Interviewer: The target is a WYL domain-containing protein from Domibacillus enclensis.

Target sequence: MDFLLKASLEQQMPIEIMYLSERNVISRRTISVIRMDHQYIHAYCFTRKQKRTFKRGNILSAAKIKQRKGAQYA

Starting nanobody: EVQLVESGGGLVQPGGSLRLSCAASGSTISDNAMAWYRQAPGKGRELVAGIISEDFIYYADSVKGRFTISRDNAKNTLYLQMNSLRPEDTAVYYCAFFDEDYEYDDVDQYWGQGTLVTVSS

Backbone model:
């Protein structure tokens, strides 16, 4: 997972994450990482069309964007 | 309205196996996040495994290598194959379906009634 986050940061590459909210709910988010540290990922969230801060420990998984229903980012 | 019905729980010896099923109605499940959670007595509900697609799956560390989440889109059913069961896996297991609403900052949550798994020697 860390390599995808770093690749997103370095290459301006959209990725998908499975994120666990503080209410214990999972969701799919499409993001492009703007900056990151040990605790937080600051990203543009395409799903919500705004910048968002994600707790690094709550990112359950990440994947490259796949060719499903034409959903390369955009 | 999405409805979820779990089945397959029961009493099993340590080292045994169970397969949980979660039949969904009211929506197709193929593009939505789904998960299995569990709640042991005196503890909070914890995420066991999550799936968005066959290539996008999460397992809690406590179950990796022993549990397998899968989804049969034709039967609109989520599964949890539980192998090498341990007493600490004893819990009520819940199926969850999450429907994201892009127009609101909200995720609609749908939960099953739960199915009890007891692992006891």

Designer: All the structures and binding outcomes here are computational predictions, and none has been measured.

Interviewer: With each chain numbered sequentially, the first round changes the binder by A33S+Y58H+F98W. What happens?

Designer: A predicted loss. Originally, Ala33 in CDR1 rests on the target's Ile26, Tyr58 in CDR2 on its Met18 and Leu60, and Phe98 in CDR3 on its Val25 and Ile26. Added polarity or bulk may suit these greasy strand residues poorly, but the variant has no reliable pose to confirm that.

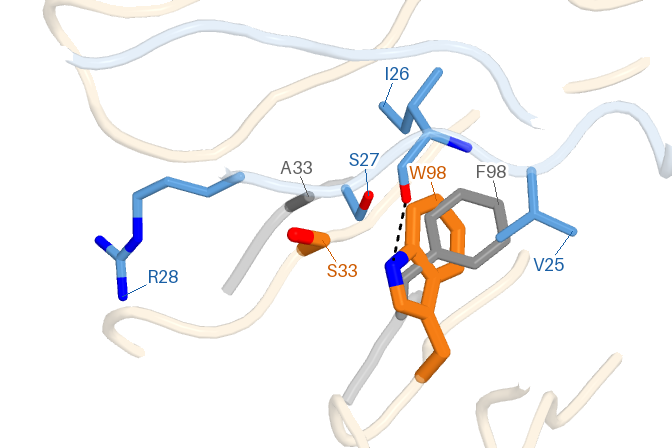
F98W and A33S beside target Val25, Ile26, Ser27 and Arg28, with old side chains gray, new ones orange and target residues blue. Here and below, any dashes link polar atoms that lie close in one sampled model; the text counts only contacts that most of the models share.

Interviewer: How about I52T+F98R?

Designer: The predicted loss is large. Ile52 in CDR2 lies against the target's Met18 and Arg28. The new contacts are uncertain, but threonine offers less nonpolar surface, and arginine at 98 would bring a charge to the target's Val25 and Ile26. Either could be costly.

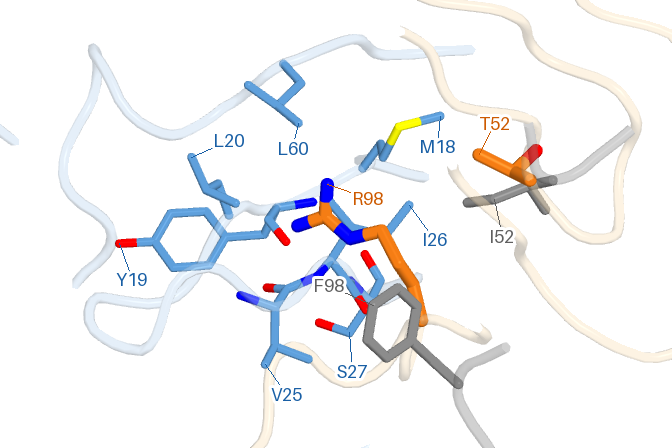
I52T+F98R laid onto the earlier design's pose, near target Met18, Val25, Ile26 and Leu60.

Interviewer: And I52D+Y102R+Y104F?

Designer: Again a large predicted loss, with no dependable placement. In the starting CDR3, Tyr102 leans on the target's Thr47 and Tyr104 grazes its Arg48. I suspect aspartate is a poor substitute for isoleucine beside target Met18, though the swaps can't be separated.

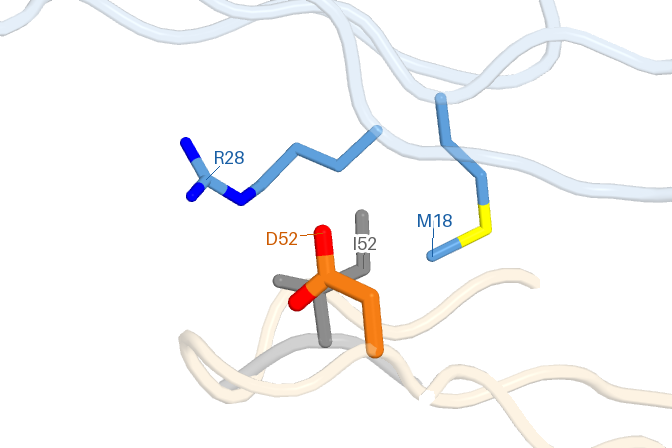
I52D beside target Met18 and Arg28.

Interviewer: What does S53N+F98Y+Y104F do?

Designer: It gives a predicted loss, so the starting design remains the incumbent. The binder's Ser53 and Tyr104 have little contact to lose, which suggests the added hydroxyl at 98 is unwelcome near target Val25 and Ile26. Without a trustworthy pose, that stays a guess.

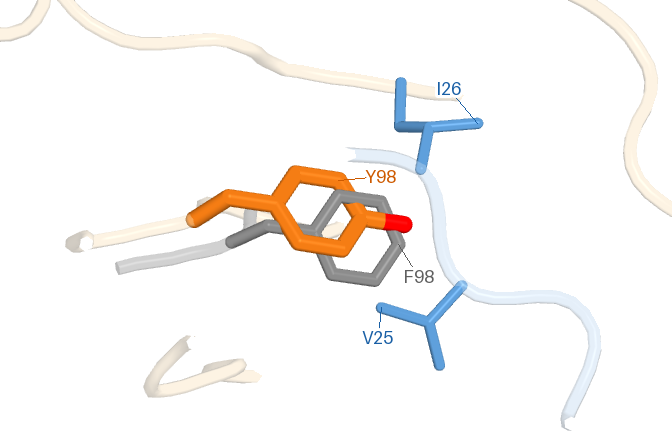
F98Y beside target Val25 and Ile26.

Interviewer: Next is F56L+I57R+V107I.

Designer: That brings a predicted gain, and all three swaps enter the incumbent. In CDR2, Leu56 keeps phenylalanine's contacts with target Glu16, Ile17 and Ser61 through Ala63, but gives up Met18. Arg57, like the isoleucine before it, only brushes the target's Met18 and Ser61. In CDR3, Ile107 leaves target Val25 to skim Ser27, Arg29 and Arg48, and the binder's Gln109 also loses its packing on Val25. These contacts don't explain the gain.

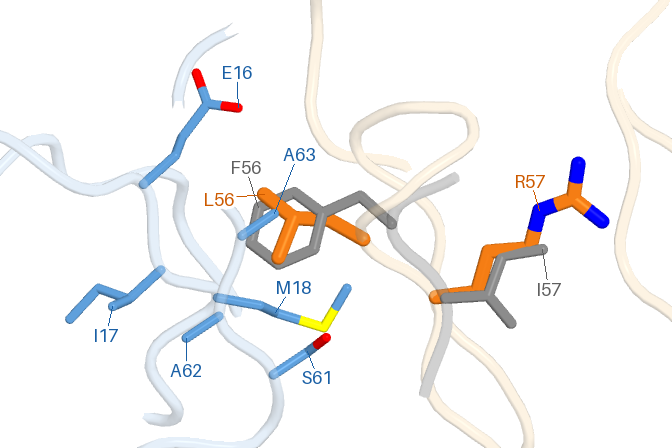
F56L and I57R with target Glu16 through Met18 and Ser61 through Ala63.

Interviewer: Where does L56F+Y58H+D106L land?

Designer: At a large predicted loss. Phe56 regains target Met18, His58 still meets the target's Met18 and Leu60, and position 106 in CDR3 has no stable contact either way. Perhaps the smaller, more polar histidine covers that hydrophobic pair less well, but the contacts show no clear cause.

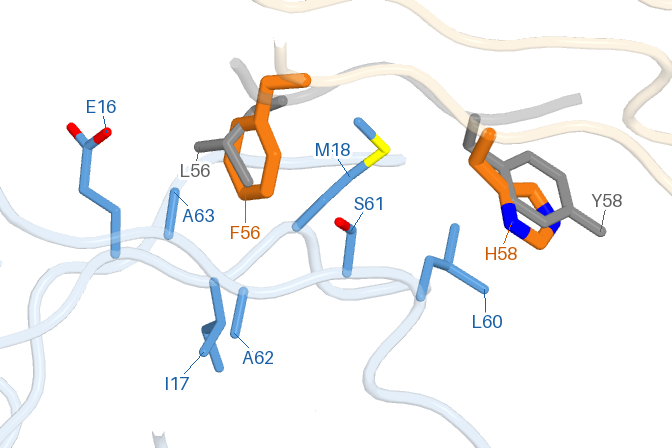
L56F and Y58H with target Glu16 through Met18 and Leu60 through Ala63.

Interviewer: What about L56G+Y58L?

Designer: Another large predicted loss, and the binder can't be placed with confidence. Glycine removes the side chain spanning the target's Glu16, Ile17 and Ser61 through Ala63, while leucine replaces the ring over its Met18 and Leu60. Together they probably strip too much packing from CDR2.

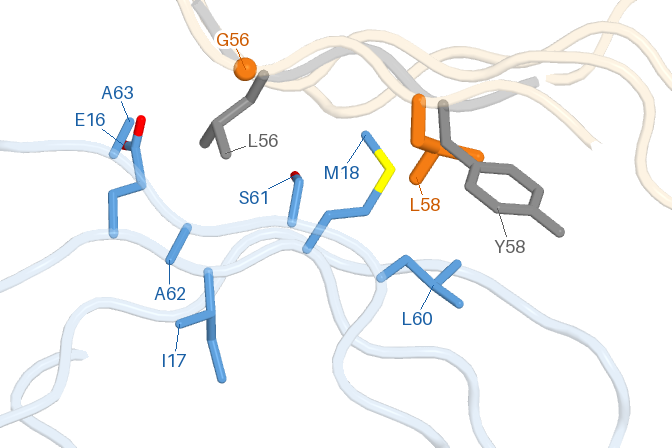
L56G+Y58L with target Glu16 through Met18 and Leu60 through Ala63.

Interviewer: How does Y104H+Q109E fare?

Designer: It makes a predicted gain and becomes the incumbent. Where Gln109 hardly reaches target Val25, Glu109 settles against it and forms a salt bridge with the target's Arg23. The binder's Asp106 now pairs with that arginine too. Position 104 has no lasting contact before or after, so charge pairing is the likelier explanation, though neither swap is tested alone.

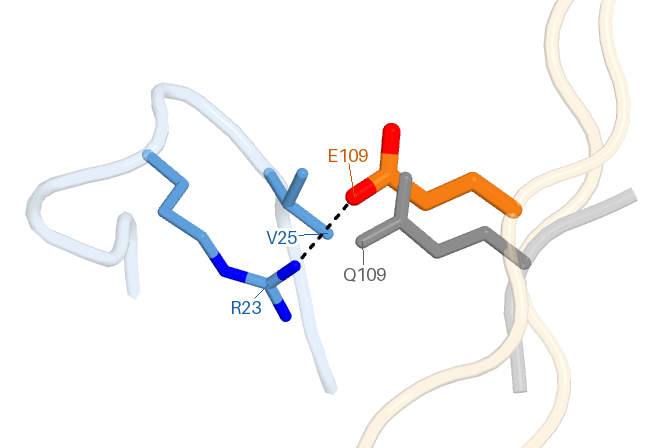
Q109E beside target Arg23 and Val25.

Interviewer: Then comes R57Q+F98W+E109N.

Designer: A large predicted loss follows. Gln57 lacks the backbone hydrogen bond that the incumbent's Arg57 makes to target Ser61, while Trp98 still covers target Val25 and Ile26. Asn109 disengages, and both bridges to target Arg23 vanish. The binder's Glu100 also trades bridges with the target's Arg29 and Arg48 for one with Arg28. The disrupted charge pairing plausibly contributes.

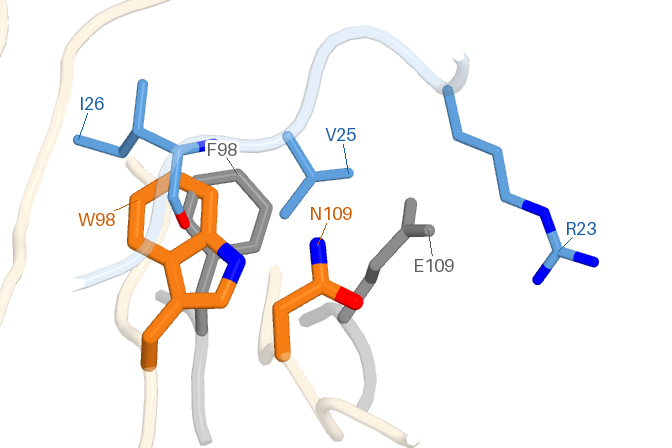
F98W and E109N near target Arg23, Val25 and Ile26.

Interviewer: What comes of D101G+D106T?

Designer: Essentially no predicted change, so the incumbent stays. Gly101 gives up a faint touch on target Arg48, and Thr106 loses the bridge to target Arg23. Elsewhere, the binder's Tyr102 leaves target Thr47, and its Glu100 exchanges the Arg48 bridge for a hydrogen bond to the backbone of target Arg28. Both aspartates appear dispensable here.

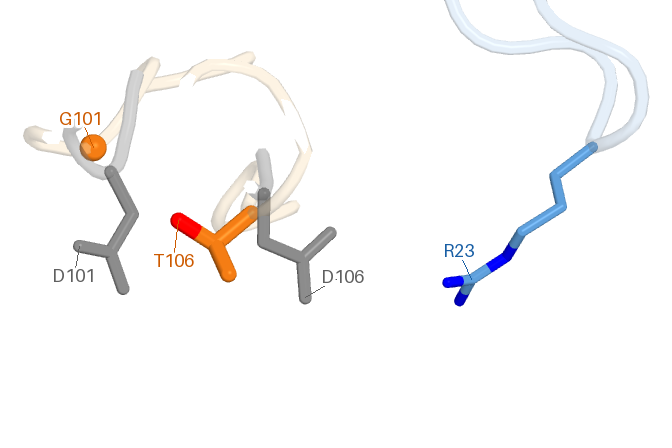
D106T and D101G, shown with target Arg23.

Interviewer: And D55T+D106T?

Designer: The prediction is level, and neither swap is kept. Asp55 in CDR2 pairs with the target's Lys66, whereas threonine only skims its Ser61 through Ala63. Position 106 again lets go of target Arg23. Salt bridges can add little when water competes for the charges, which may apply to these.

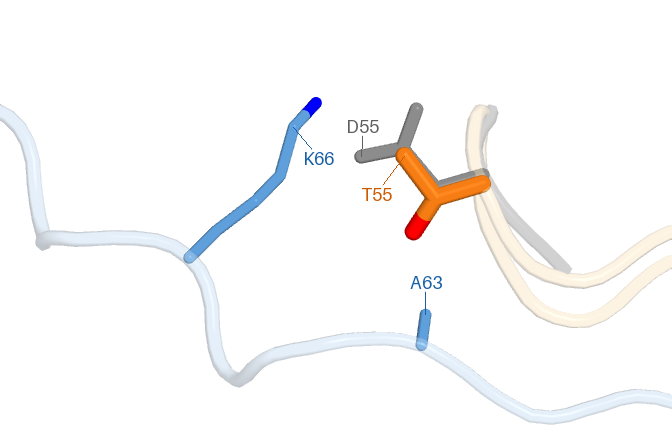
D55T near target Ala63 and Lys66.

Interviewer: What is the result for D105Y+I107V+E109M?

Designer: This round shows a large predicted loss. Asp105 in CDR3 bridges the target's Arg48 and Arg52, while tyrosine offers only packing and a backbone hydrogen bond to Arg48. Position 107 lies on target Val25 as either isoleucine or valine, but Met109 scarcely reaches it. Both bridges to target Arg23 go, as do those from binder Glu100 to target Arg29 and Arg48. New contacts elsewhere, including framework Leu47 on target Ile26, apparently can't replace so much charge pairing.

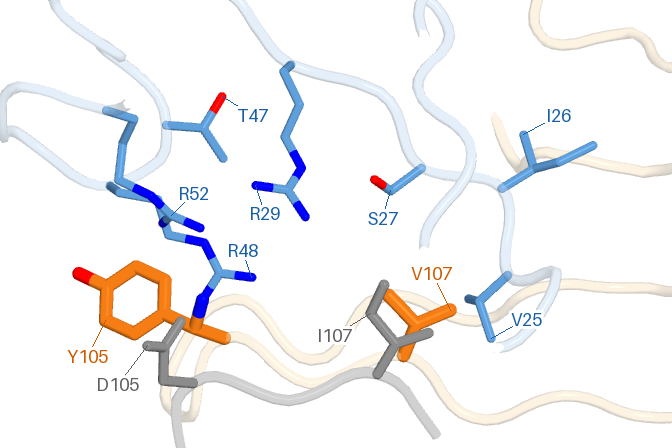
I107V and D105Y among target Val25, Arg29, Thr47, Arg48 and Arg52.

Interviewer: How about I52S+D106T+E109D?

Designer: It comes out as a large predicted loss. Ser52 hydrogen-bonds to target Glu16 but abandons isoleucine's hold on Met18 and Arg28. The binder's Glu54 ends up near the like charge of Glu16, and its Asp55 and Glu100 lose bridges to target Lys66 and Arg48. The shorter Asp109 keeps target Arg23 but misses Val25. Since D106T appears in two level rounds, lost packing at 52 or 109 is the stronger suspect.

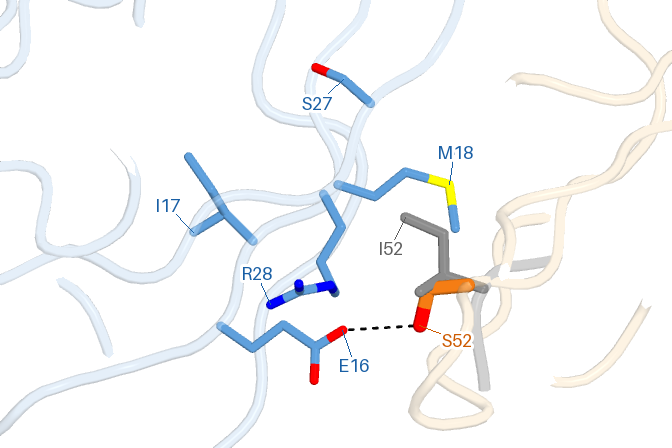
I52S near target Glu16, Met18 and Arg28.

Interviewer: What happens with A33P+D55T+D99K?

Designer: A predicted gain, and the incumbent takes all three. Pro33 keeps alanine's contact with target Ile26 and extends it to Ser27. Thr55 gives up the bridge to target Lys66, and position 99 in CDR3 has no consistent contact with either charge. Proline may help by filling space and stiffening the backbone, but its share isn't isolated.

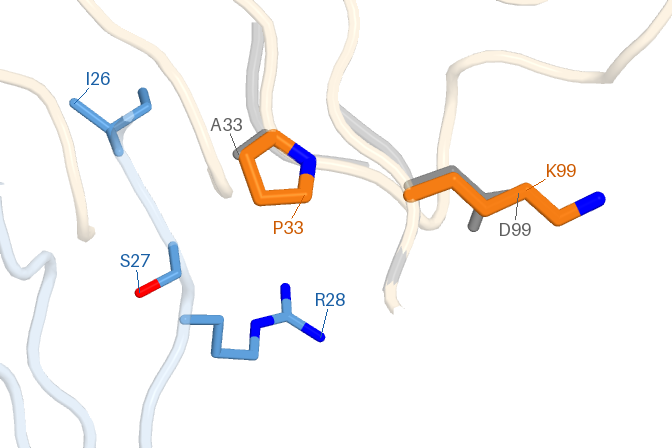
A33P and D99K with target Ile26, Ser27 and Arg28.

Interviewer: And E100D+D106T+D108S?

Designer: That is a predicted tie, leaving the incumbent in place. Asp100 bridges the target's Arg29 and Arg48 just as glutamate does, suggesting charge matters more than length there. Thr106 loses the bridge to target Arg23 and a backbone hydrogen bond to Arg48. Position 108 has no regular partner in either form.

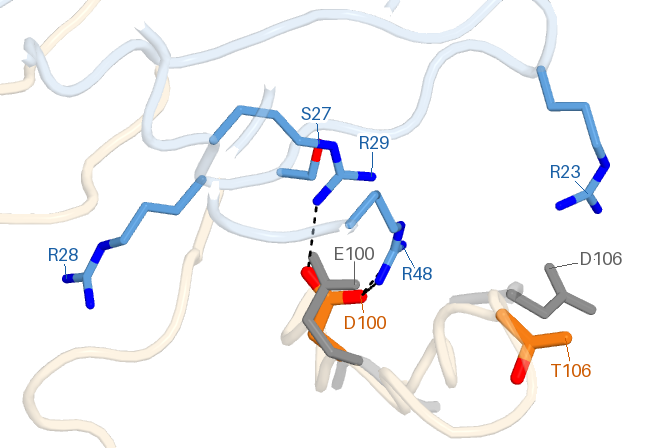
E100D and D106T near target Arg23, Arg28, Arg29 and Arg48.

Interviewer: What does S53E+L56R give?

Designer: A predicted loss. Arg56 gains a salt bridge to target Glu16 and a hydrogen bond to Ser61, but of leucine's broad packing only the Ala63 contact survives. Glu53, replacing an unengaged serine, puts a negative charge close to that same Glu16. The binder's Arg57 also loses its backbone bond to Ser61. Repulsion and reduced packing may outweigh the new bonds.

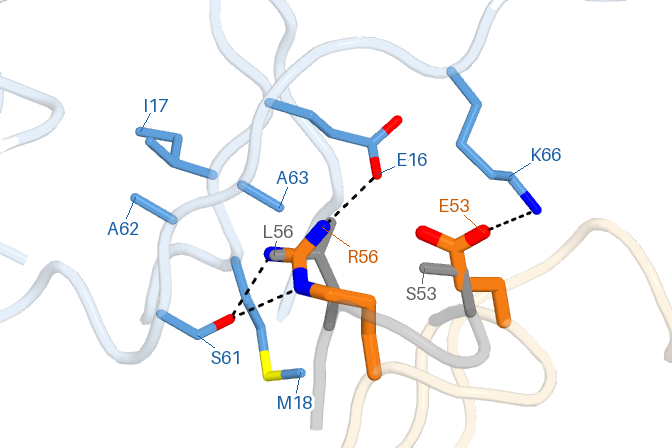
L56R and S53E near target Glu16, Ile17, Ser61 and Ala63.

Interviewer: Which design is best overall?

Designer: The one carrying A33P+D55T+F56L+I57R+D99K+Y104H+V107I+Q109E. It shows a large predicted gain over the start, with moderate confidence in its modelled interface.

Final sequence: EVQLVESGGGLVQPGGSLRLSCAASGSTISDNPMAWYRQAPGKGRELVAGIISETLRYYADSVKGRFTISRDNAKNTLYLQMNSLRPEDTAVYYCAFFKEDYEHDDIDEYWGQGTLVTVSS

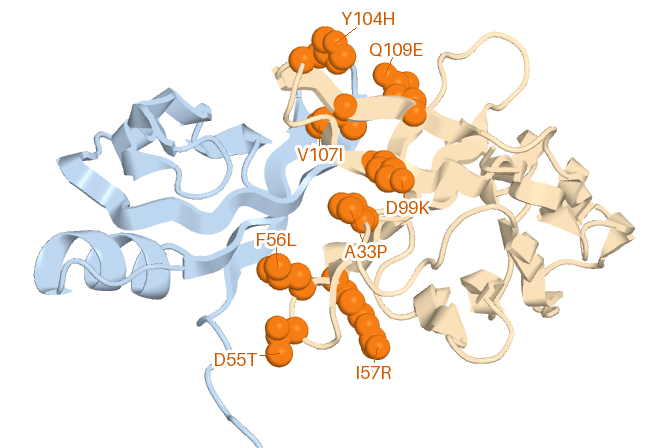
The whole final complex, with the target pale blue, the binder pale orange and side chains that differ from the start as orange spheres.

Interviewer: So what does this target want from a binder?

Designer: The predictions favor nonpolar cover for its strands and acidic partners for its arginines, though grouped swaps make each position's role an inference. For packing, they favor the binder's Ile52 and Tyr58 around target Met18, Leu56 across target Ile17 and Ala62, and Pro33, Phe98 and Ile107 along target Val25 through Ser27. The unchanged framework adds Leu47 on target Ile26, and hydrogen bonds from Tyr37 and Arg45 to target Asn24.

In CDR3, they favor either acid at 100 for target Arg29 and Arg48, Asp105 for target Arg48 and Arg52, and Glu109, which is long enough to reach both Arg23 and Val25 on the target. The binder's acids at 55, 101, 106 and 108 look optional. The predictions argue against small polar residues at 52, glycine or arginine at 56, an acid at 53 beside target Glu16, replacing Tyr58 or Phe98, and removing the charge at 105 or 109.